Side-chain substitutions in a minibinder against a CENP-V/GFA domain protein

The target is a CENP-V/GFA domain-containing protein from Pseudomonadota.

Target sequence: MTTYPGSCHCGAIKIAYTTDKAPEAMRVGRCACSFCRRHGARTSGDPAGSVEFRAEPGSLSRYRFGLGITDYLLCAKCGTYVGAVMPDDNGQESGQLGIVNVNSLDIRDTFDPAPPLHVYDGEDEARRRARRRKFWMKTTVIA

Starting binder: SREFGLTDEQYERVYRLLREFVRANPRASDADLEDEFYILLMRVAGDPGLSDEQFERLFQEVLARVRAD

Structure prediction before any mutation:
Amino acid sequence: MTTYPGSCHCGAIKIAYTTDKAPEAMRVGRCACSFCRRHGARTSGDPAGSVEFRAEPGSLSRYRFGLGITDYLLCAKCGTYVGAVMPDDNGQESGQLGIVNVNSLDIRDTFDPAPPLHVYDGEDEARRRARRRKFWMKTTVIA
Amino acid sequence: SREFGLTDEQYERVYRLLREFVRANPRASDADLEDEFYILLMRVAGDPGLSDEQFERLFQEVLARVRAD
């Protein structure tokens, strides 16, 4: 397992992405939804890995839209979109699942500038949660 | 198709969606395509109850059709 550090632009939110994949083997993609396209987000998850978001007090903003099951994590100071989490409201053993915006990792420039584009707009809540259980990762948010 | 518990309509839908994804993402790896195929299969047919071997056979069959197209 290797931990890949990152942060929002101002440094108020620190990121630690832990995976056994080398950067070239990481599963990186783009979501076609209008929120992610506005940010130019490239996101990664590893169901065998984990991510930690550690925010200074008052620096974490949580945005929700659509189905309302996802907290999109932004820095309240600099506006950087750092990752997304699905809080575990169903009592599932998987806990809180999430993904990281790899644009905020220190190694951001090693990734494909145009990774695969995924369309999820047709998913209902149950299908979205099932997909995330398969592909998303254990996530800790310390704010 | 029918040996995988899919209707002909479901099979064709999954084929078309994977074809669209491949065309939109020419640099996607086979691993990326397999992940997307899983997502598409669950979207179109739900859980058809495939073993890992059946899933891999179906994936390779559909991908081969996409590439021969």

None of these binders was made or assayed, so every structure and every effect on binding is a prediction.

1. What does F21Y do in the binder's first helix? Prediction: The variant is far less likely to bind, by the model. Phe21 rests against the target's Pro116 and His118, and with tyrosine the binder cannot be placed reliably. The added hydroxyl may be hard to accommodate in the starting design.

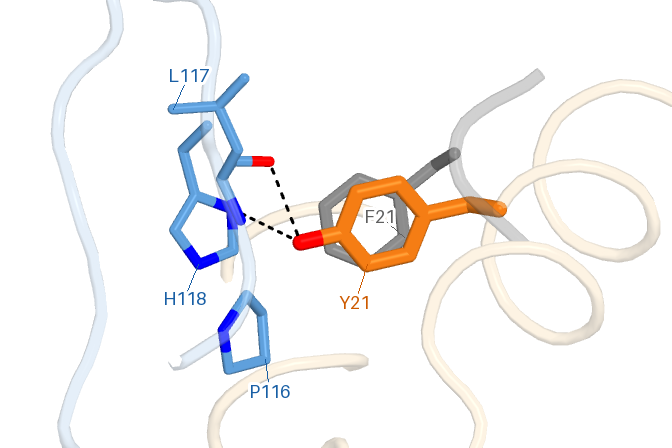
F21Y, with the old side chain in gray, the new one in orange, and target residues Pro116, Leu117 and His118 in blue. The close-ups each come from a single predicted structure, whose polar contacts are dashed; some don't hold up in repeat predictions, and the text doesn't count them.

2. How does E36Y, in the second helix, compare with the starting design? Prediction: It underperforms in silico by a wide margin. Glu36 hydrogen-bonds to the target's His118, while the tyrosine variant has no dependable binding mode. A bulky ring probably cannot reproduce the bond made by the carboxylate.

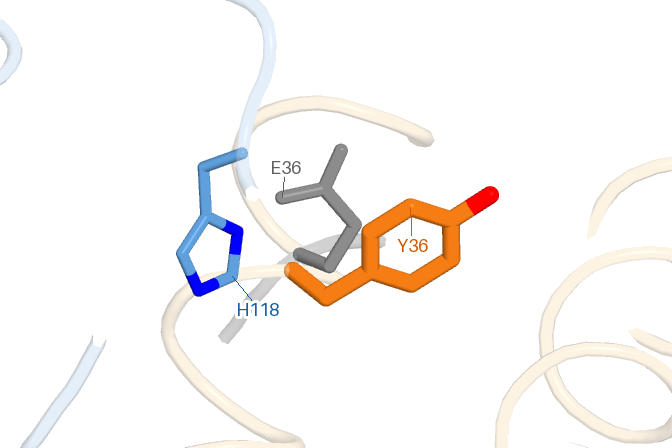
E36Y beside the target's His118.

3. What follows from I39Y, one turn further along? Prediction: The substitution is expected to be harmful. Ile39 lies against the target's Tyr120 and Arg131, and tyrosine leaves the complex uncertain. The space may suit a compact aliphatic group better than a long ring with a polar tip.

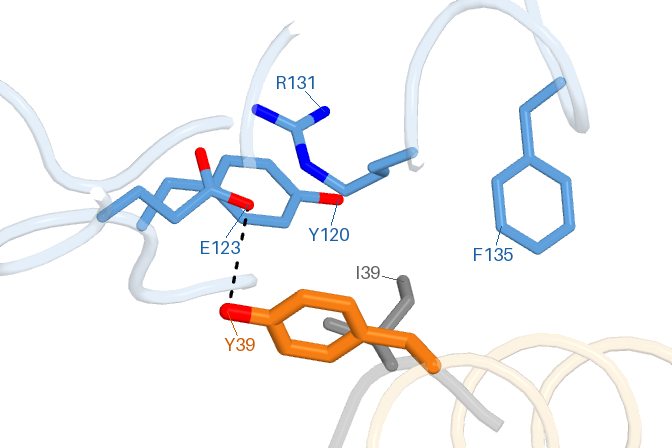
I39Y among target residues Tyr120, Glu123, Arg131 and Phe135.

4. What happens when D32L replaces an acid with a hydrocarbon early in the second helix? Prediction: Predicted affinity is much higher. Asp32 touches only Pro116 of the target, whereas leucine also reaches Arg27, Val28 and His118, suggesting that this patch prefers a nonpolar partner. Nearby, binder Ser29 gains contact with target Ala25 and a hydrogen bond to the backbone of Met26, and binder Ala31 meets target Lys21. This variant becomes the parent, the design on which further substitutions are made and against which they are judged.

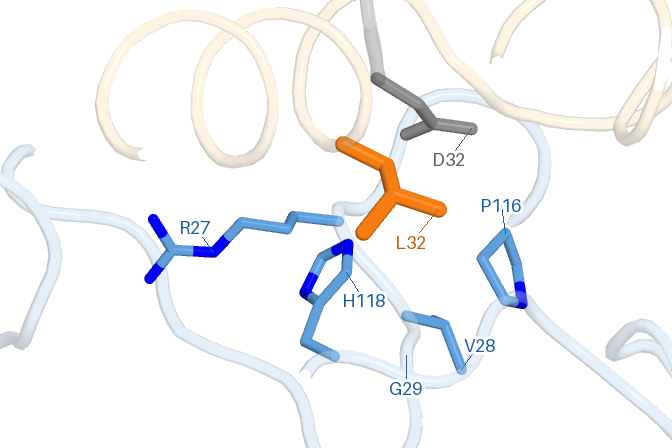
D32L with target residues Arg27, Val28, Pro116 and His118.

5. How does the shorter side chain of L32V fare at the same spot? Prediction: It outperforms the parent in silico and is carried forward. Valine touches the same four target residues as leucine, while binder Ala31 loses its contact with target Lys21. The smaller group may fit more comfortably, but the contacts alone do not explain the gain.

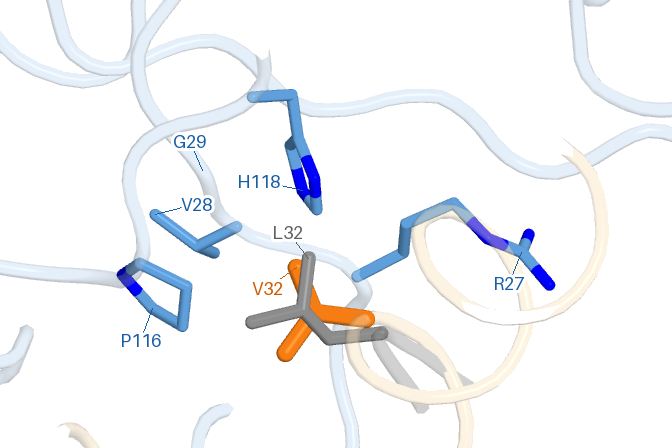
L32V with target residues Arg27, Val28, Pro116 and His118.

6. What is the effect of reversing a charge in the second helix with E36R? Prediction: Binding becomes much less likely, by the model. The parent's Glu36 bonds to target His118, and no trustworthy arrangement emerges with arginine. If the histidine donates that hydrogen bond, arginine, itself a donor and considerably longer, would be a poor partner.

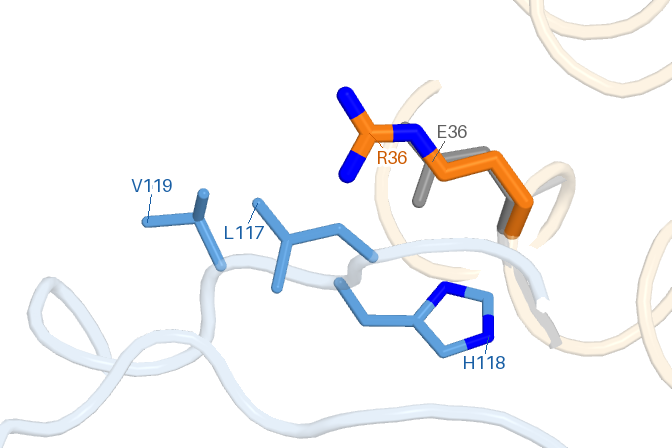
E36R overlaid on the parent's pose, near target residues Leu117, His118 and Val119.

7. And what of E36D, which keeps the charge? Prediction: Computed affinity is far lower. Aspartate offers the same carboxylate on a chain one carbon shorter, yet the model cannot settle on a complex. Charge alone seems insufficient, and the bond to target His118 probably needs the reach of glutamate.

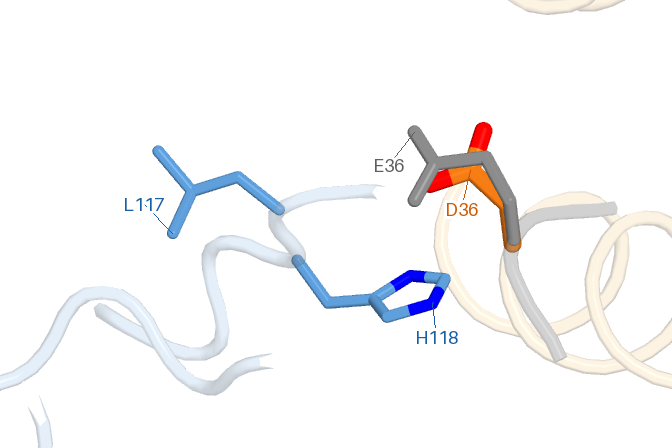
E36D next to the target's Leu117 and His118.

8. What does N25M do in the loop after the binder's first helix? Prediction: It is predicted to be very harmful. Asn25 sits against target Pro116, and with methionine the binder's placement is doubtful. Asparagine often supports tight backbone turns, so loop shape may be at stake, though the single contact does not establish a cause.

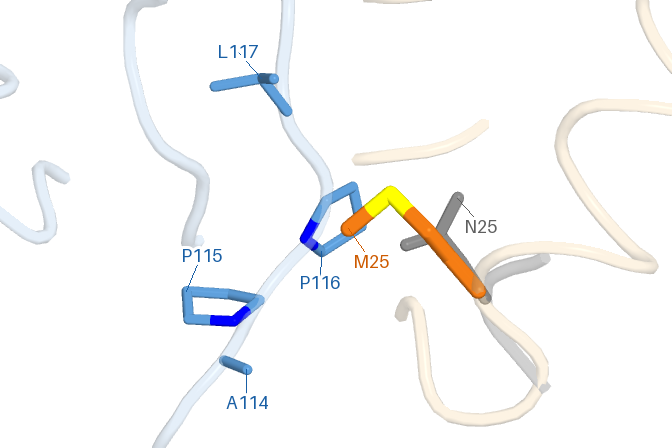
N25M superimposed on the parent's pose, alongside target residues Ala114 to Leu117.

9. How does A31M fare near the start of the second helix? Prediction: The variant greatly underperforms in silico. Ala31 touches target Arg27 and shares a backbone hydrogen bond with it. Methionine keeps both interactions and adds the target's Lys21 and Asp46, but binder Val32 parts from target His118. The longer side chain may nudge the helix out of position, at a cost that extra contacts with charged residues do not repay.

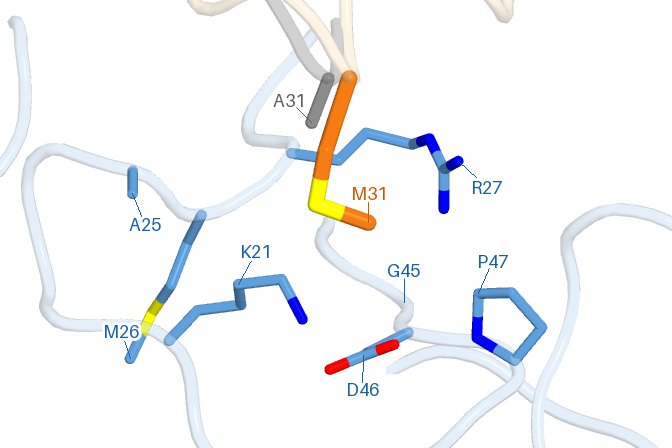
A31M with target residues including Lys21, Arg27 and Asp46.

10. What about an aromatic residue there, A31W? Prediction: Predicted affinity is much lower. Where alanine fits against target Arg27, tryptophan yields no reliable docking. Its large, rigid ring is probably difficult to house at this position.

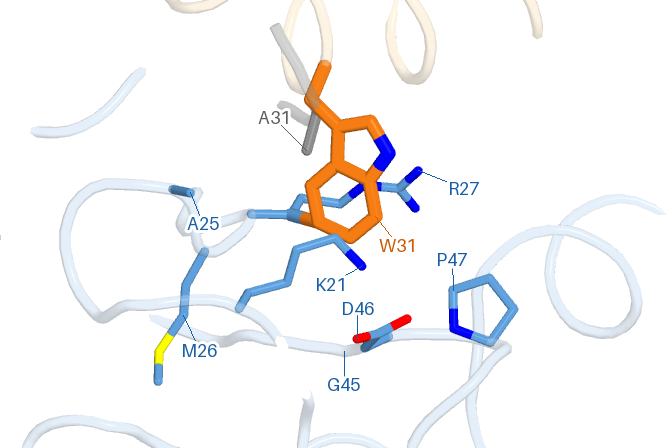
A31W amid the target's Lys21, Ala25, Arg27 and Asp46.

11. How does E36H, which offers a different hydrogen-bonding group, compare with the parent? Prediction: By the model, it is far less likely to bind. His36 still touches target His118 but lacks the hydrogen bond of glutamate. Binder Val32 also loses contact with His118, and binder Asp35 loses its salt bridge to target Arg27. The Glu36 bond therefore appears to help hold neighboring contacts in place.

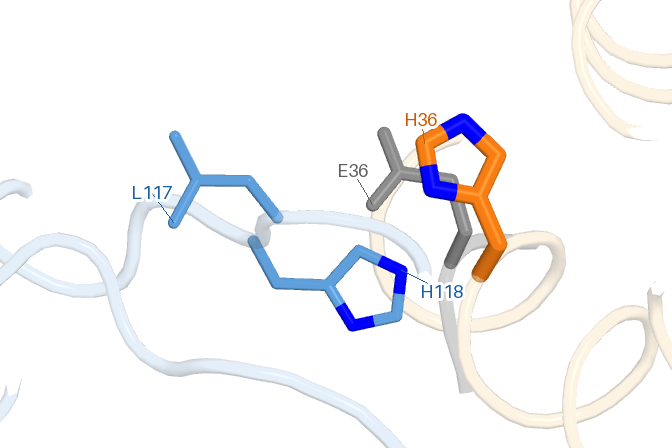
E36H beside target residues Leu117 and His118.

12. What comes of removing a side chain late in the second helix with M42G? Prediction: Modelled affinity is lower. Met42 has a backbone hydrogen bond with target Arg127, a residue that glycine only grazes, and binder Val32 loses contact with target Val28. Glycine's flexibility may loosen this end of the helix.

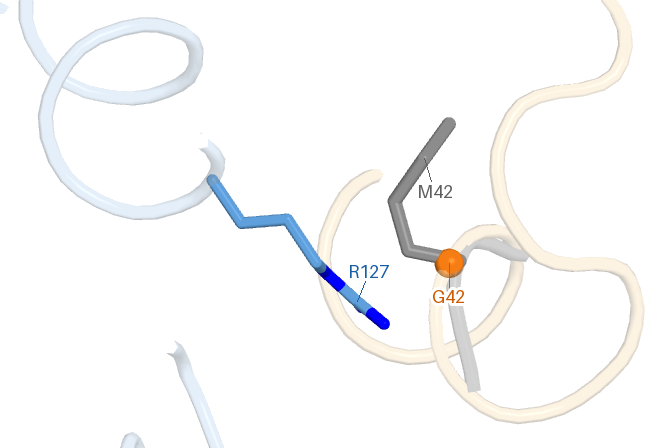
M42G near the target's Arg127.

13. How does I39Y behave now that the parent carries Val32? Prediction: The substitution is predicted to be strongly harmful. Here Ile39 nestles against the target's His118 and Tyr120, and tyrosine again gives no convincing complex. A loss in both backgrounds suggests that tyrosine fits the site itself poorly.

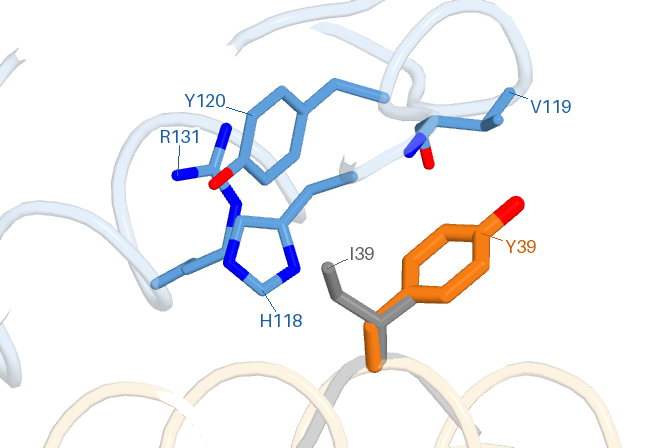
I39Y laid over the parent's pose, with target residues His118, Val119, Tyr120 and Arg131.

14. What happens when A31E adds an acid to the second helix? Prediction: It underperforms heavily in silico. Ala31 lies against target Arg27, so an opposite charge might seem suitable, but the variant has no well-defined bound position. Added size or repulsion from the target's nearby Asp46 could contribute, although neither can be confirmed.

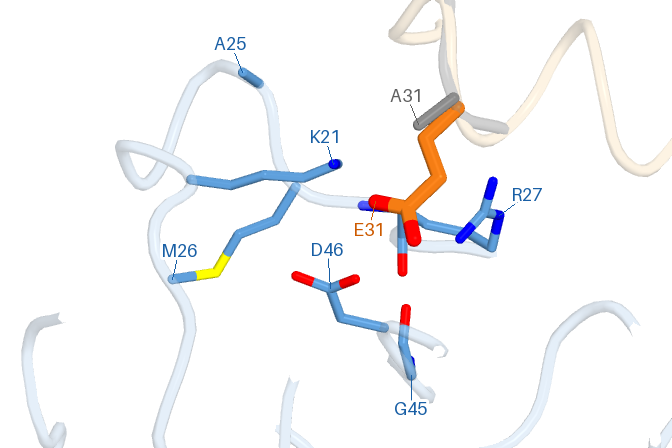
A31E placed on the parent's pose, with target residues including Lys21, Arg27 and Asp46.

15. What does S29N do in the loop leading into the second helix? Prediction: It is expected to be helpful, and the variant becomes the parent. Ser29 touches target Ala25 and hydrogen-bonds to the backbone of Met26, while asparagine bonds to the target backbone at both Glu24 and Met26. An amide can both donate and accept hydrogen bonds, and this double attachment plausibly outweighs the lost contact between binder Val32 and target Val28.

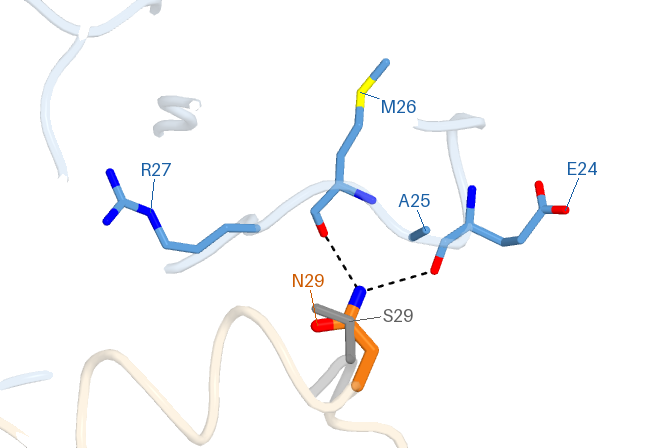
S29N along target residues Glu24, Ala25, Met26 and Arg27.

16. How does a neutral amide fare in the second helix, with A31Q? Prediction: The substitution is predicted to be harmless but brings no clear gain, so Ala31 stays. Glutamine leans on target Arg27 just as alanine does. Length alone thus seems not to rule out a residue here, although methionine, tryptophan and glutamate were assessed in a parent without Asn29.

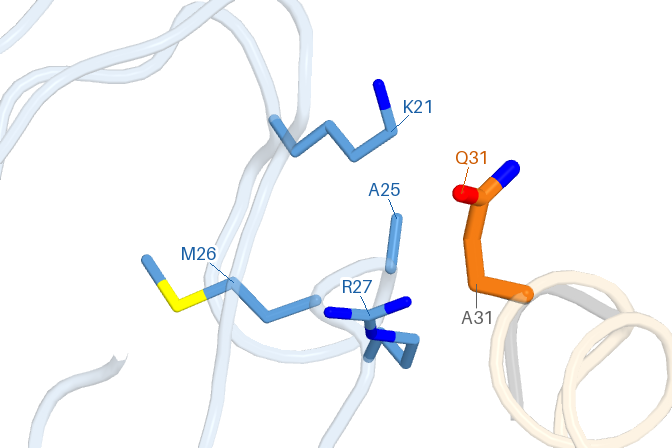
A31Q with the target's Lys21, Ala25, Met26 and Arg27.

17. What results from returning to leucine with V32L? Prediction: The variant is much less likely to bind, by the model. In this parent Val32 rests on target Pro116, and leucine adds Val28 and His118. Binder Asp35 also comes to touch His118 but loses its salt bridge to target Arg27, and binder Glu36 loses its hydrogen bond to His118. Leucine, though preferred to aspartate, seems bulky enough to displace these polar interactions.

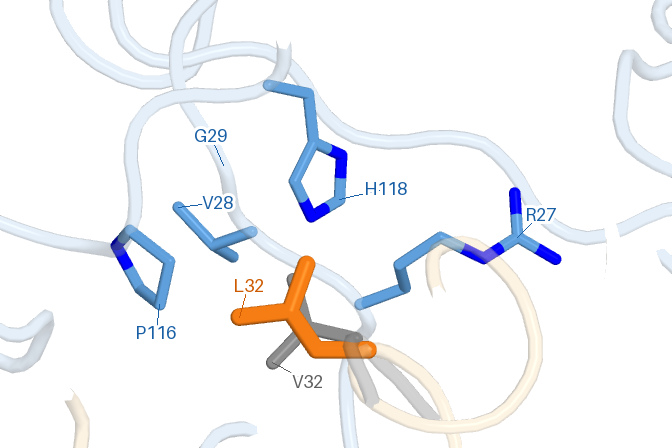
V32L among target residues Arg27, Val28, Pro116 and His118.

18. What is the effect of lengthening an acid in the middle of the second helix with D35E? Prediction: Predicted affinity is higher, and the substitution is kept. Asp35 contacts only Arg27 of the target, forming a salt bridge. Glutamate retains it, adds a salt bridge to Arg131 and a hydrogen bond to Tyr120, and lies against His118, Tyr120 and Phe135. The extra carbon apparently lets the carboxylate span the two target arginines.

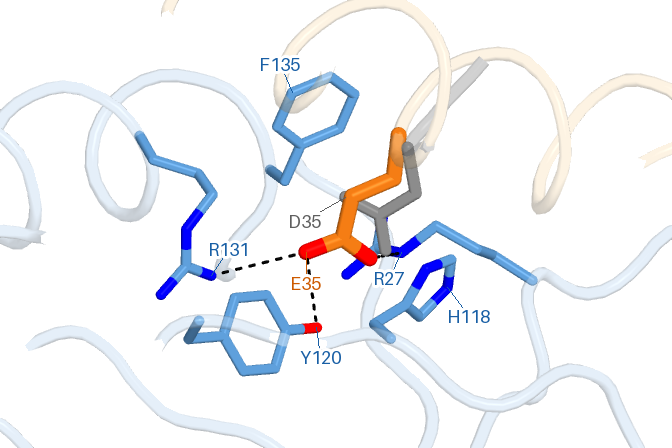
D35E with target residues Arg27, His118, Tyr120, Arg131 and Phe135.

19. How does F21Y fare in the first helix of this parent? Prediction: Computed affinity is essentially unchanged, and Phe21 is retained. Tyrosine keeps the contact with target Pro116 and adds a hydrogen bond to the backbone of Leu117, which may only repay the cost of stripping water from the hydroxyl. The contrast with variant 1 suggests that tolerance here depends on the rest of the interface.

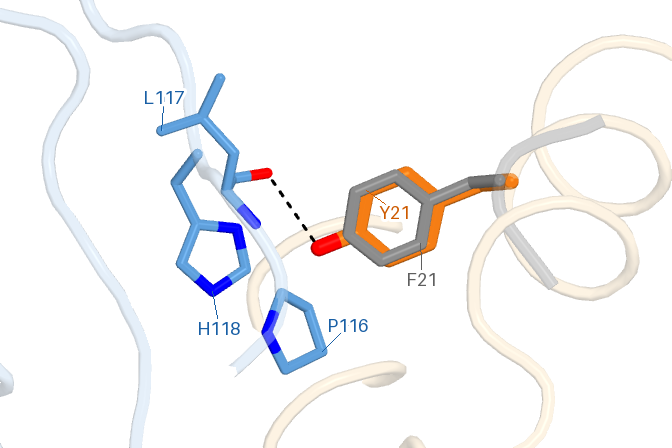
F21Y beside the target's Pro116, Leu117 and His118.

The best design overall is variant 18. It differs from the starting binder by S29N, D32V and D35E, far outperforms it in silico, and has a confidently predicted interface.

Final sequence: SREFGLTDEQYERVYRLLREFVRANPRANDAVLEEEFYILLMRVAGDPGLSDEQFERLFQEVLARVRAD

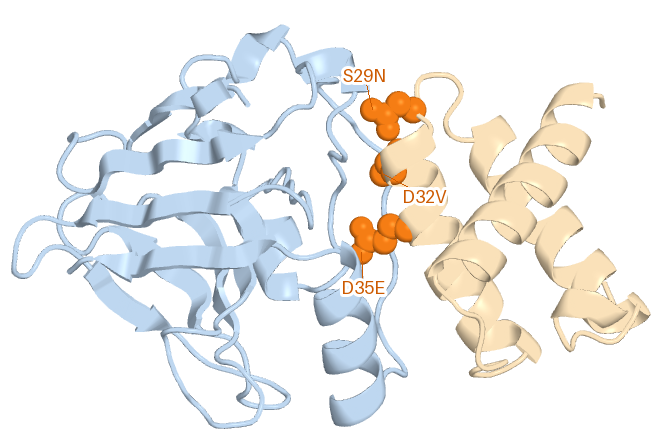
The whole final complex, with the target in pale blue, the binder in pale orange and the side chains that differ from the start as orange spheres.

What does this target want from a binder? The predictions favor an interface carried by the binder's second helix, with glutamates at positions 35 and 36. Glu35 links the target's Arg27, Tyr120 and Arg131, and Glu36 hydrogen-bonds to its His118. Compact nonpolar residues are favored on either side: Val32 against target Arg27 and Pro116, and Ile39 against target His118 and Tyr120. In the preceding binder loop, the model prefers asparagine at position 25, beside target Pro116, and at position 29, where it bonds to the target backbone.

Other modelled contacts were never varied, so their importance is unknown. These include binder Arg27 with target Asp112, binder Arg43 with the backbone of target Val119, and binder Tyr38, Asp52 and Phe55 around target Lys134.

The predictions argue against replacing binder Glu36, even with aspartate, and against methionine at 25, aspartate or leucine at 32, tyrosine at 39 and glycine at 42. At position 31, alanine or glutamine is acceptable, while methionine, tryptophan and glutamate are disfavored, and at 21 phenylalanine is the safer ring. Above all, they favor side chains sized to preserve the hydrogen bond to target His118 and the salt bridge to target Arg27 over those that simply touch more of the surface.